# Reading a minibinder's interface with an Acinetobacter antitoxin domain

Let's begin with a tryptophan. It sits on a helix of our target, the Antitoxin Xre/MbcA/ParS-like toxin-binding domain-containing protein from Acinetobacter, and a 91-residue minibinder lays a helix against its broad ring. Every structure and every change in binding we discuss is a prediction, not a measurement.

Here is the target: MNNETDISKSQVLAIAIFNLAEQLQLQEFELALVLDLSKAELSSIINQKELEPDTTAGKRAITLINIYQALFSLTGGDLSWMRQFINSPNKLLDEQTPRSLIQTEHGLSAVLRLLGRLQPH

And here is the starting binder: MRERLEDLARRVQALEGIEAEYEIEQLSEDRWLLRVHVEELDAPSPEEGRGEFIVEVREDDLRVNLPLPNLSPDAERRVRDQAMEFIFGLM

That tryptophan is target W81. The binder's second helix covers it and nearby target residues L74, T75 and F85, while the binder's fourth strand lies beside target R117 and L118. Each variant is built on the running best, initially the starting design, and mutations carry forward only if predicted binding improves.

## D81N

Mind the numbers here: binder D81, on the second helix, hydrogen-bonds to target W81. It also sits near the like charge of target D78. Were the binder to take on D81N, the predicted result would be a loss of binding.

The variant has no reliable pose. Removing the charge should ease repulsion, so we might infer that the carboxylate is worth more as a hydrogen-bond acceptor than it costs.

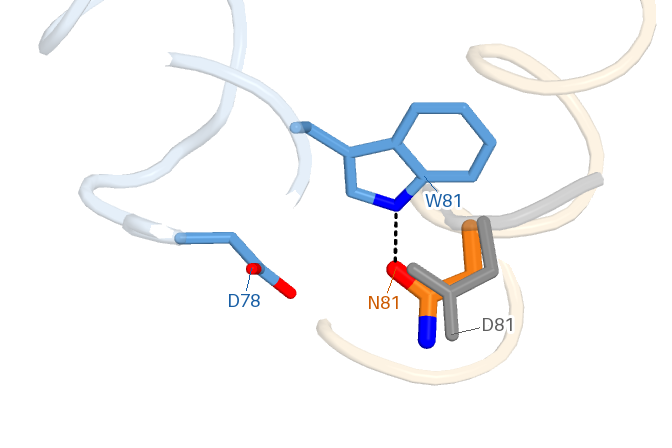
D81N beside target D78 and W81, with the old side chain gray, the new one orange and target residues blue. Here and below, any dashes link polar atoms that lie close in one sampled model; a bond that most other predictions lack is treated as absent in the text.

## D81S

Now the same aspartate, the partner of target W81, becomes a small, polar serine. Following D81S, the binder is expected to hold the target far less tightly.

Its placement is uncertain. Serine lacks both the charge and the reach of aspartate, which may be why it fares worse than asparagine.

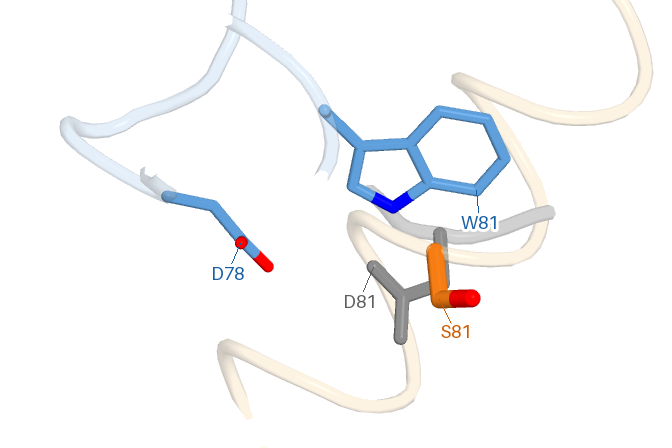
D81S with target D78 and W81.

## F88L/M91I

Binder F88, on the second helix, rests against target W81, Q84 and F85. The binder's terminal M91 touches target F85, N90, L92 and L118, and its backbone hydrogen-bonds to that of target K91. Our computed verdict on F88L/M91I: it seems to hurt binding badly.

No dependable complex emerges. Both replacements are hydrophobic, but branched chains may fit poorly where a flat ring and a flexible methionine lie. We cannot divide the blame.

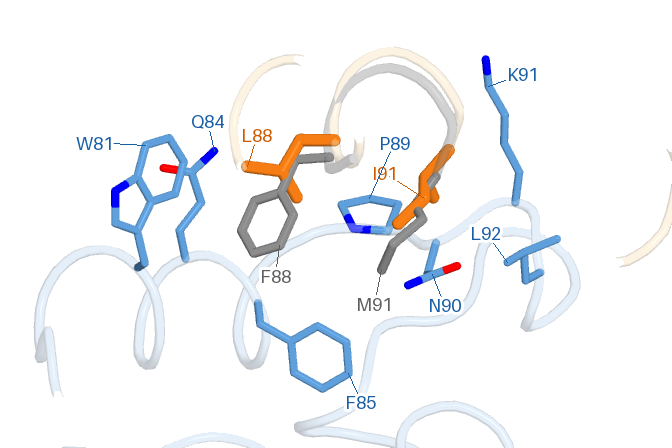
F88L/M91I laid onto the earlier pose, near target W81, F85, N90 and L92.

## D61L

On the fourth strand, binder D61 forms a salt bridge with target R117. Were it to become leucine, we would see a large predicted loss of binding.

We get no trustworthy pose. Leucine offers arginine neither a charge nor a side-chain hydrogen bond, so the missing salt bridge is the likely cost.

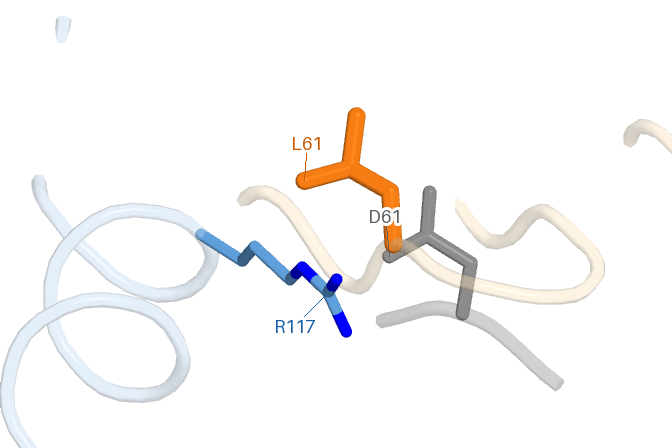
D61L beside target R117.

## N65D/P67E

Binder N65, on the fourth strand, grazes target P120, and binder P67, in the next loop, has no lasting contact. Following N65D/P67E, the binder is predicted to bind much less tightly.

The complex is poorly defined, and the sparse original contacts explain little. Added negative charge or the loss of proline's stiffness could be responsible.

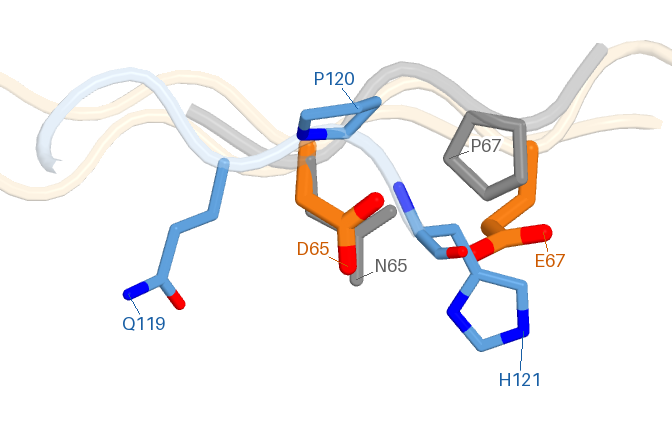
N65D/P67E superimposed on the earlier pose, with target Q119, P120 and H121.

## D81Y/F88Y

Here tyrosine replaces both binder D81, which hydrogen-bonds to target W81, and binder F88, which lies against that same ring and target Q84 and F85. The computed reading of D81Y/F88Y: it seems to do binding serious harm.

The binder finds no convincing position. Extra bulk at position 81 or a hydroxyl to bury at 88 might disturb the helix's fit, but this pair doesn't separate them.

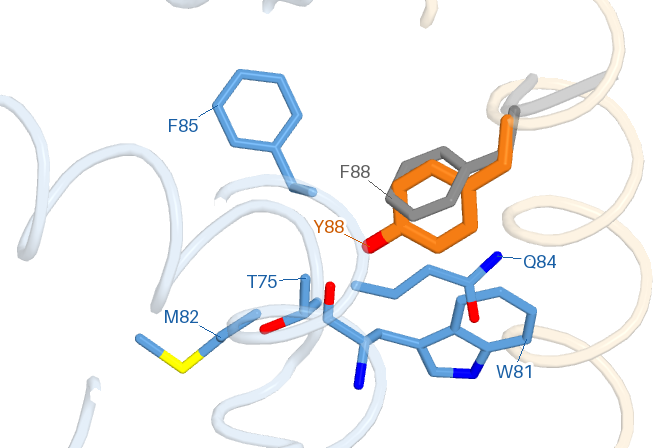
F88Y laid onto the earlier pose, near target T75, W81, Q84 and F85.

## M91Y

Return to binder M91, tucked among target F85, N90, L92 and L118. Were the binder to adopt M91Y, the modelled result would be a steep drop in binding.

We have no reliable new contacts to inspect. Methionine can bend to follow an uneven hollow, and a rigid ring with a polar tip probably cannot.

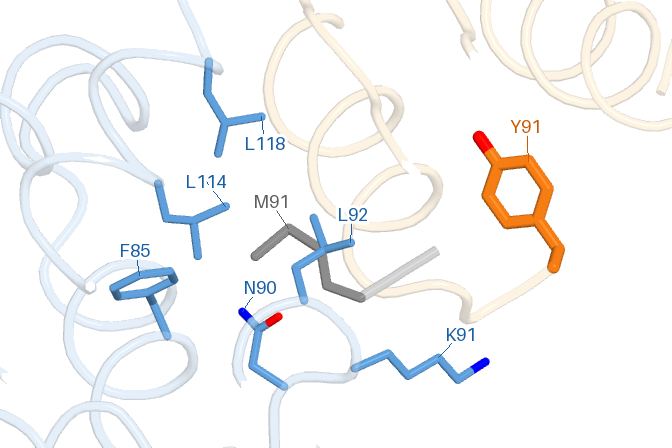
M91Y overlaid on the earlier pose, among target F85, N90, L92 and L118.

## L62R/L90R

Binder L62, on the fourth strand, leans on target L118, while binder L90, on the second helix, only brushes target K91. Following L62R/L90R, binding is expected to be far weaker.

No pose stands out. One arginine would bring charge to a hydrophobic contact and the other would approach a lysine, and either could be costly.

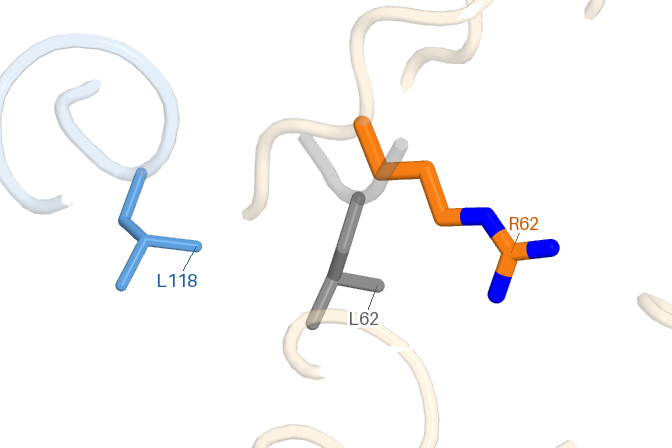
L62R beside target L118.

## M84W

Binder M84 reaches from the second helix to target L74, T75 and W81. The prediction for M84W: it seems to hurt binding severely.

The variant cannot be placed with confidence. A plausible reading is that the large indole holds the helix away from the target.

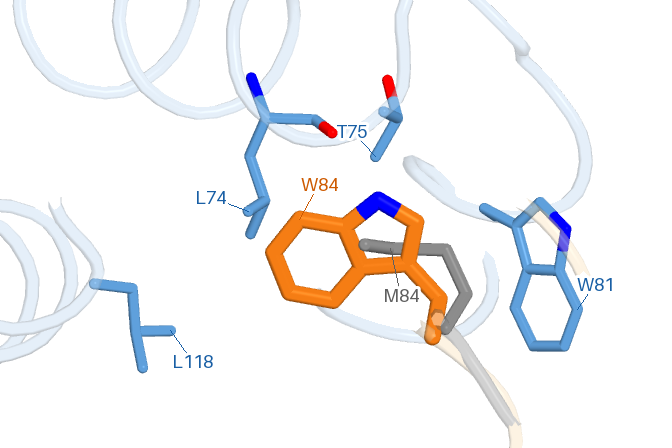
M84W laid onto the earlier pose, with target L74, T75, W81 and L118.

## P69G

Binder P69 lies in the loop after the fourth strand and makes no persistent contact with the target. Were the binder to take on P69G, the predicted result would be a large improvement in binding. This becomes the running best.

The glycine has no persistent contact either, but binder V64 gains a backbone hydrogen bond to the backbone of target L118. Proline restricts a chain and glycine frees it, so a looser loop may let the strand settle alongside the target.

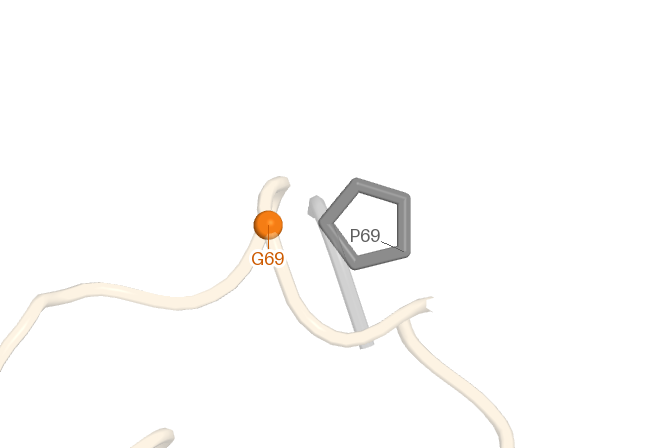
P69G, with no target residue close enough to be drawn.

## V64A

With P69G in place, binder V64, on the fourth strand, pairs with the backbone of target L118 and presses against target Q119. Following V64A, the binder is predicted to bind far less tightly.

Alanine keeps the backbone bond but loses the packing against target Q119. The smaller side chain apparently leaves the strand undersupported when nothing else changes. We keep valine.

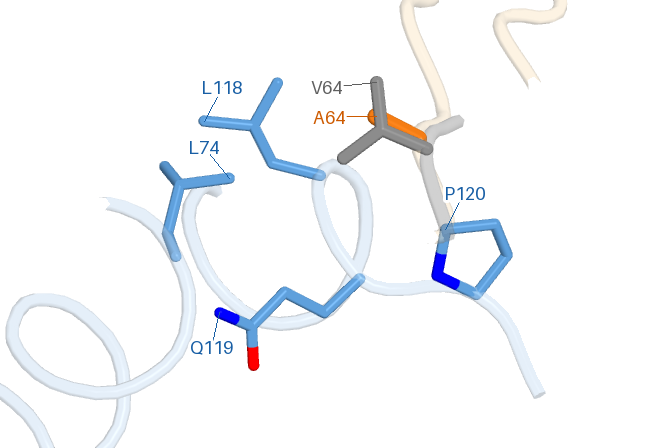
V64A with target L74, L118, Q119 and P120.

## D81H

Binder D81 still hydrogen-bonds to target W81, close to target D78, and now becomes histidine. Our computed verdict on D81H: it seems to hurt binding greatly.

The pose is unresolved. Histidine can form hydrogen bonds, but so can asparagine, serine and tyrosine, which suggests that the compact carboxylate itself matters.

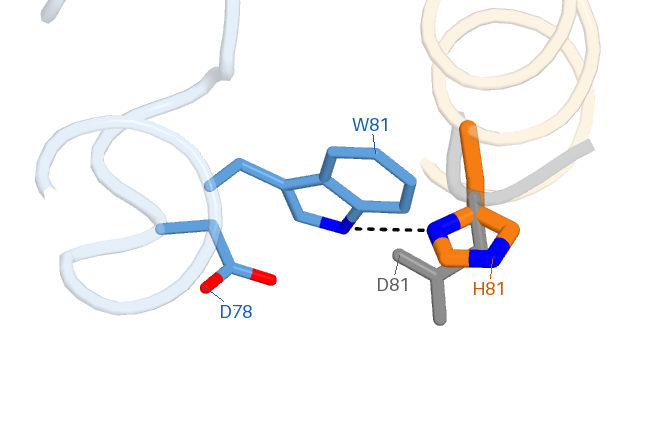
D81H beside target D78 and W81.

## I87P

Binder I87, within the second helix, makes only glancing contact with target L118. Were proline to replace it, the expected result would be a large loss of binding.

No credible pose remains. Proline lacks the amide hydrogen that a helix needs, so it probably distorts the segment carrying binder M84 and F88.

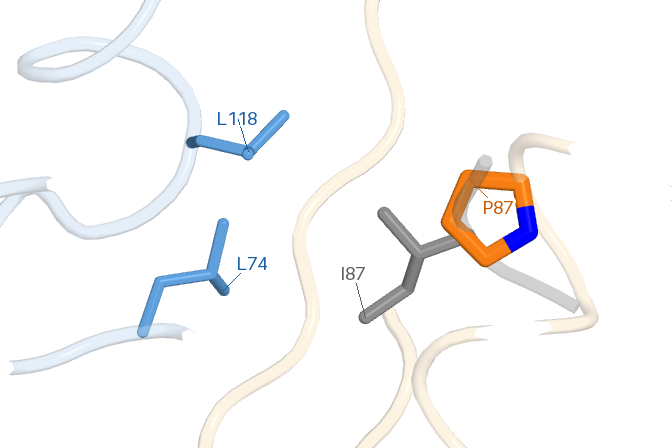
I87P superimposed on the earlier pose, with target L74 and L118.

## R80F/M84I

On the same helix, binder R80 hydrogen-bonds to the backbone of target L74 and lies against target T75 and G76. Binder M84 touches target L74, T75 and W81. Following R80F/M84I, modelled binding is much weaker.

The arrangement is too uncertain to read. Phenylalanine cannot supply arginine's hydrogen bond, and isoleucine has less reach than methionine; either or both may matter.

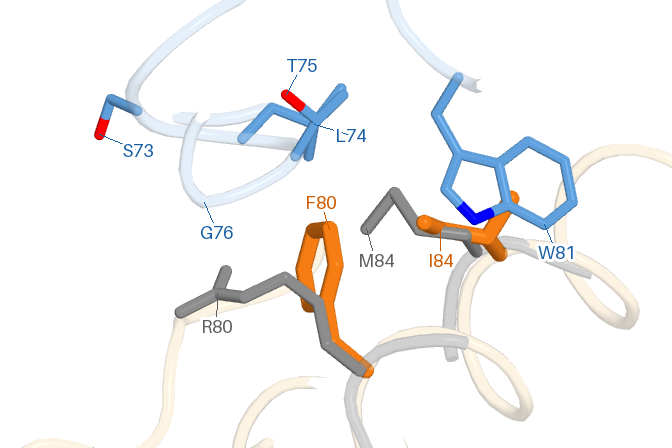
R80F/M84I laid onto the earlier pose, near target L74, T75, G76 and W81.

## R63P

Binder R63, on the fourth strand, just skims target R117 and L118. The computed reading of R63P: it seems to damage binding heavily.

We get no settled complex. With so little contact to lose, the likelier cause is the backbone, since proline tends to disrupt a strand's shape and hydrogen bonding.

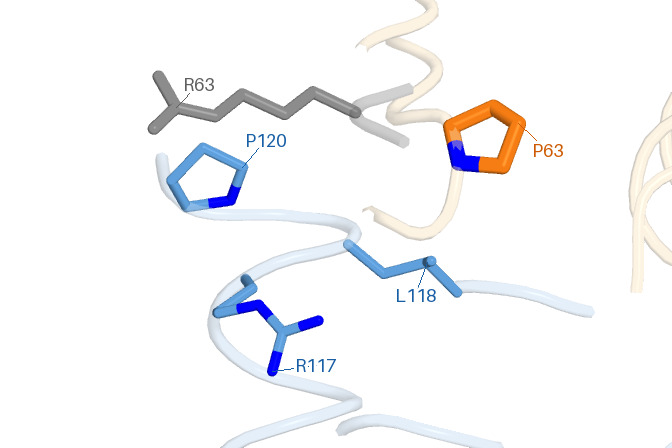
R63P overlaid on the earlier pose, with target R117, L118 and P120.

## L41E/L62F

Binder L41 is a loop residue without stable target contact, and binder L62 rests on target L118. Were the binder to take on L41E/L62F, predicted binding would fall sharply.

Yet binder F62 touches both L92 and L118 of the target, binder N65 now meets target P120, and binder E41 still has no stable contact. These contacts don't explain the loss. The glutamate might unsettle the binder's fold, or the ring might strain the fit.

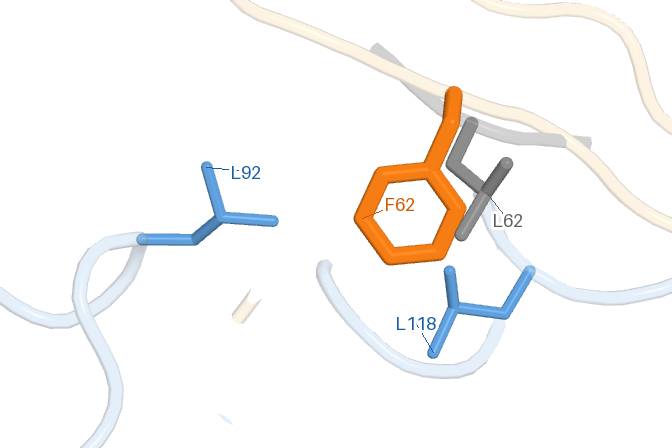
L62F with target L92 and L118.

## M84F

This time phenylalanine takes the place of binder M84, against target L74, T75 and W81. Following M84F, the binder is expected to bind far less tightly.

No reliable pose results. Taken with tryptophan, and more cautiously with the paired isoleucine mutation, this suggests a space suited to a slender, flexible chain.

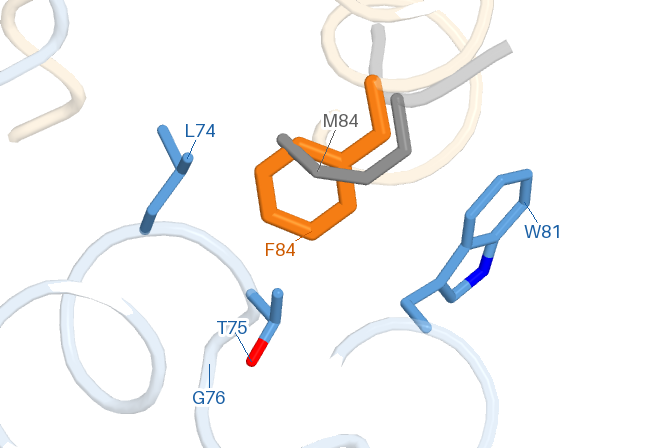
M84F among target L74, T75, G76 and W81.

## R80K

Lysine keeps the positive charge of binder R80, which bonds to the backbone of target L74 and touches target T75 and G76. The prediction for R80K: it seems to hurt binding badly.

The binder's position becomes uncertain. Charge alone appears insufficient, and arginine's longer reach and flat hydrogen-bonding head may be what this spot requires.

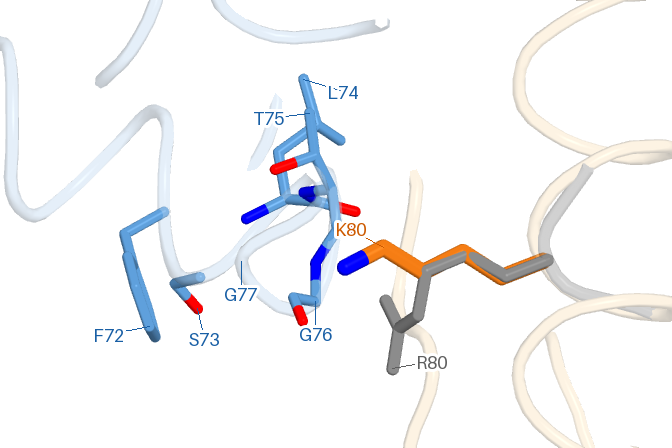
R80K laid onto the earlier pose, near target S73, L74, T75 and G76.

## V64A/N65R

On the fourth strand, binder V64 bonds to the backbone of target L118 and touches target Q119, while binder N65 has no consistent contact in the running best. Were the binder to take on V64A/N65R, the predicted result would be an improvement in binding. Both mutations carry forward.

Binder A64 now makes backbone hydrogen bonds with target R117 and Q119 and nestles against target L118, while binder R65 lies along target Q119. Binder L66 gains a backbone bond to target Q119 and contact with target P120, and binder R63 settles against target R117. Binder R80 loses its contact with target G76.

Remember that V64A alone is strongly disfavored, so N65R makes the difference when alanine is present. Perhaps arginine restores the packing on target Q119 and lets the backbones pair more extensively. We don't know what N65R would do beside valine.

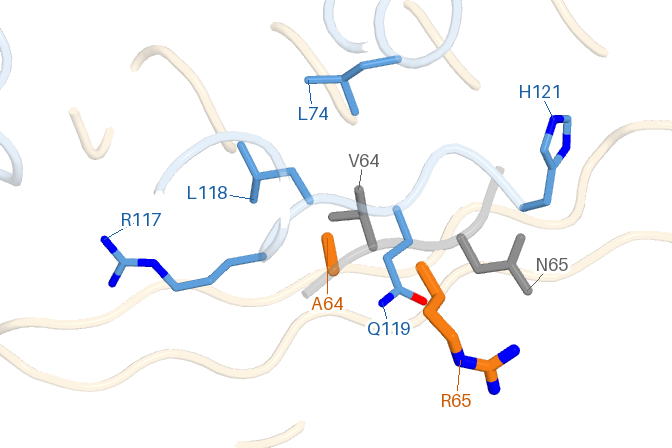
V64A/N65R with target L74, R117, L118, Q119 and H121.

## P69G/V64A/N65R together

The best design overall carries P69G/V64A/N65R. It is predicted to bind far better than the start, with a confidently modelled interface.

Here is its sequence: MRERLEDLARRVQALEGIEAEYEIEQLSEDRWLLRVHVEELDAPSPEEGRGEFIVEVREDDLRARLPLGNLSPDAERRVRDQAMEFIFGLM

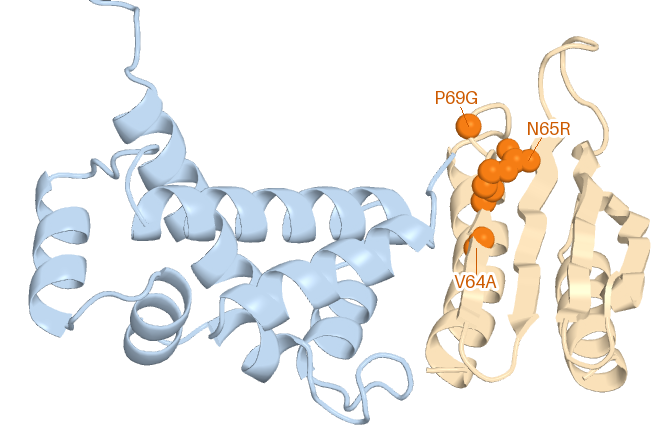
The whole final complex, with the target pale blue, the binder pale orange and side chains that differ from the start as orange spheres.

## What this target wants from a binder

Around target L74, T75, W81 and F85, the predictions favor an intact helix with closely fitted side chains. On the binder, that means arginine at 80 to reach the target backbone, aspartate at 81 to accept the tryptophan's hydrogen bond, and flexible methionine at 84. Phenylalanine at 88 also looks suitable, though it is only ever changed alongside another mutation. Just beyond the helix, binder M91 fits among target F85, L92, L114 and L118.

Along target R117 to H121, the predictions favor backbone pairing with a binder strand. Binder D61 supplies a salt bridge and L62 a hydrophobic contact, alanine at 64 is favored when arginine accompanies it at 65, and glycine at 69 probably gives the adjoining loop the freedom it needs.

They argue against proline within the binder's interface helix or strand, aromatic rings in place of M84 or M91, and giving up D61, R80 or D81, even, for the latter two, in exchange for a close chemical relative.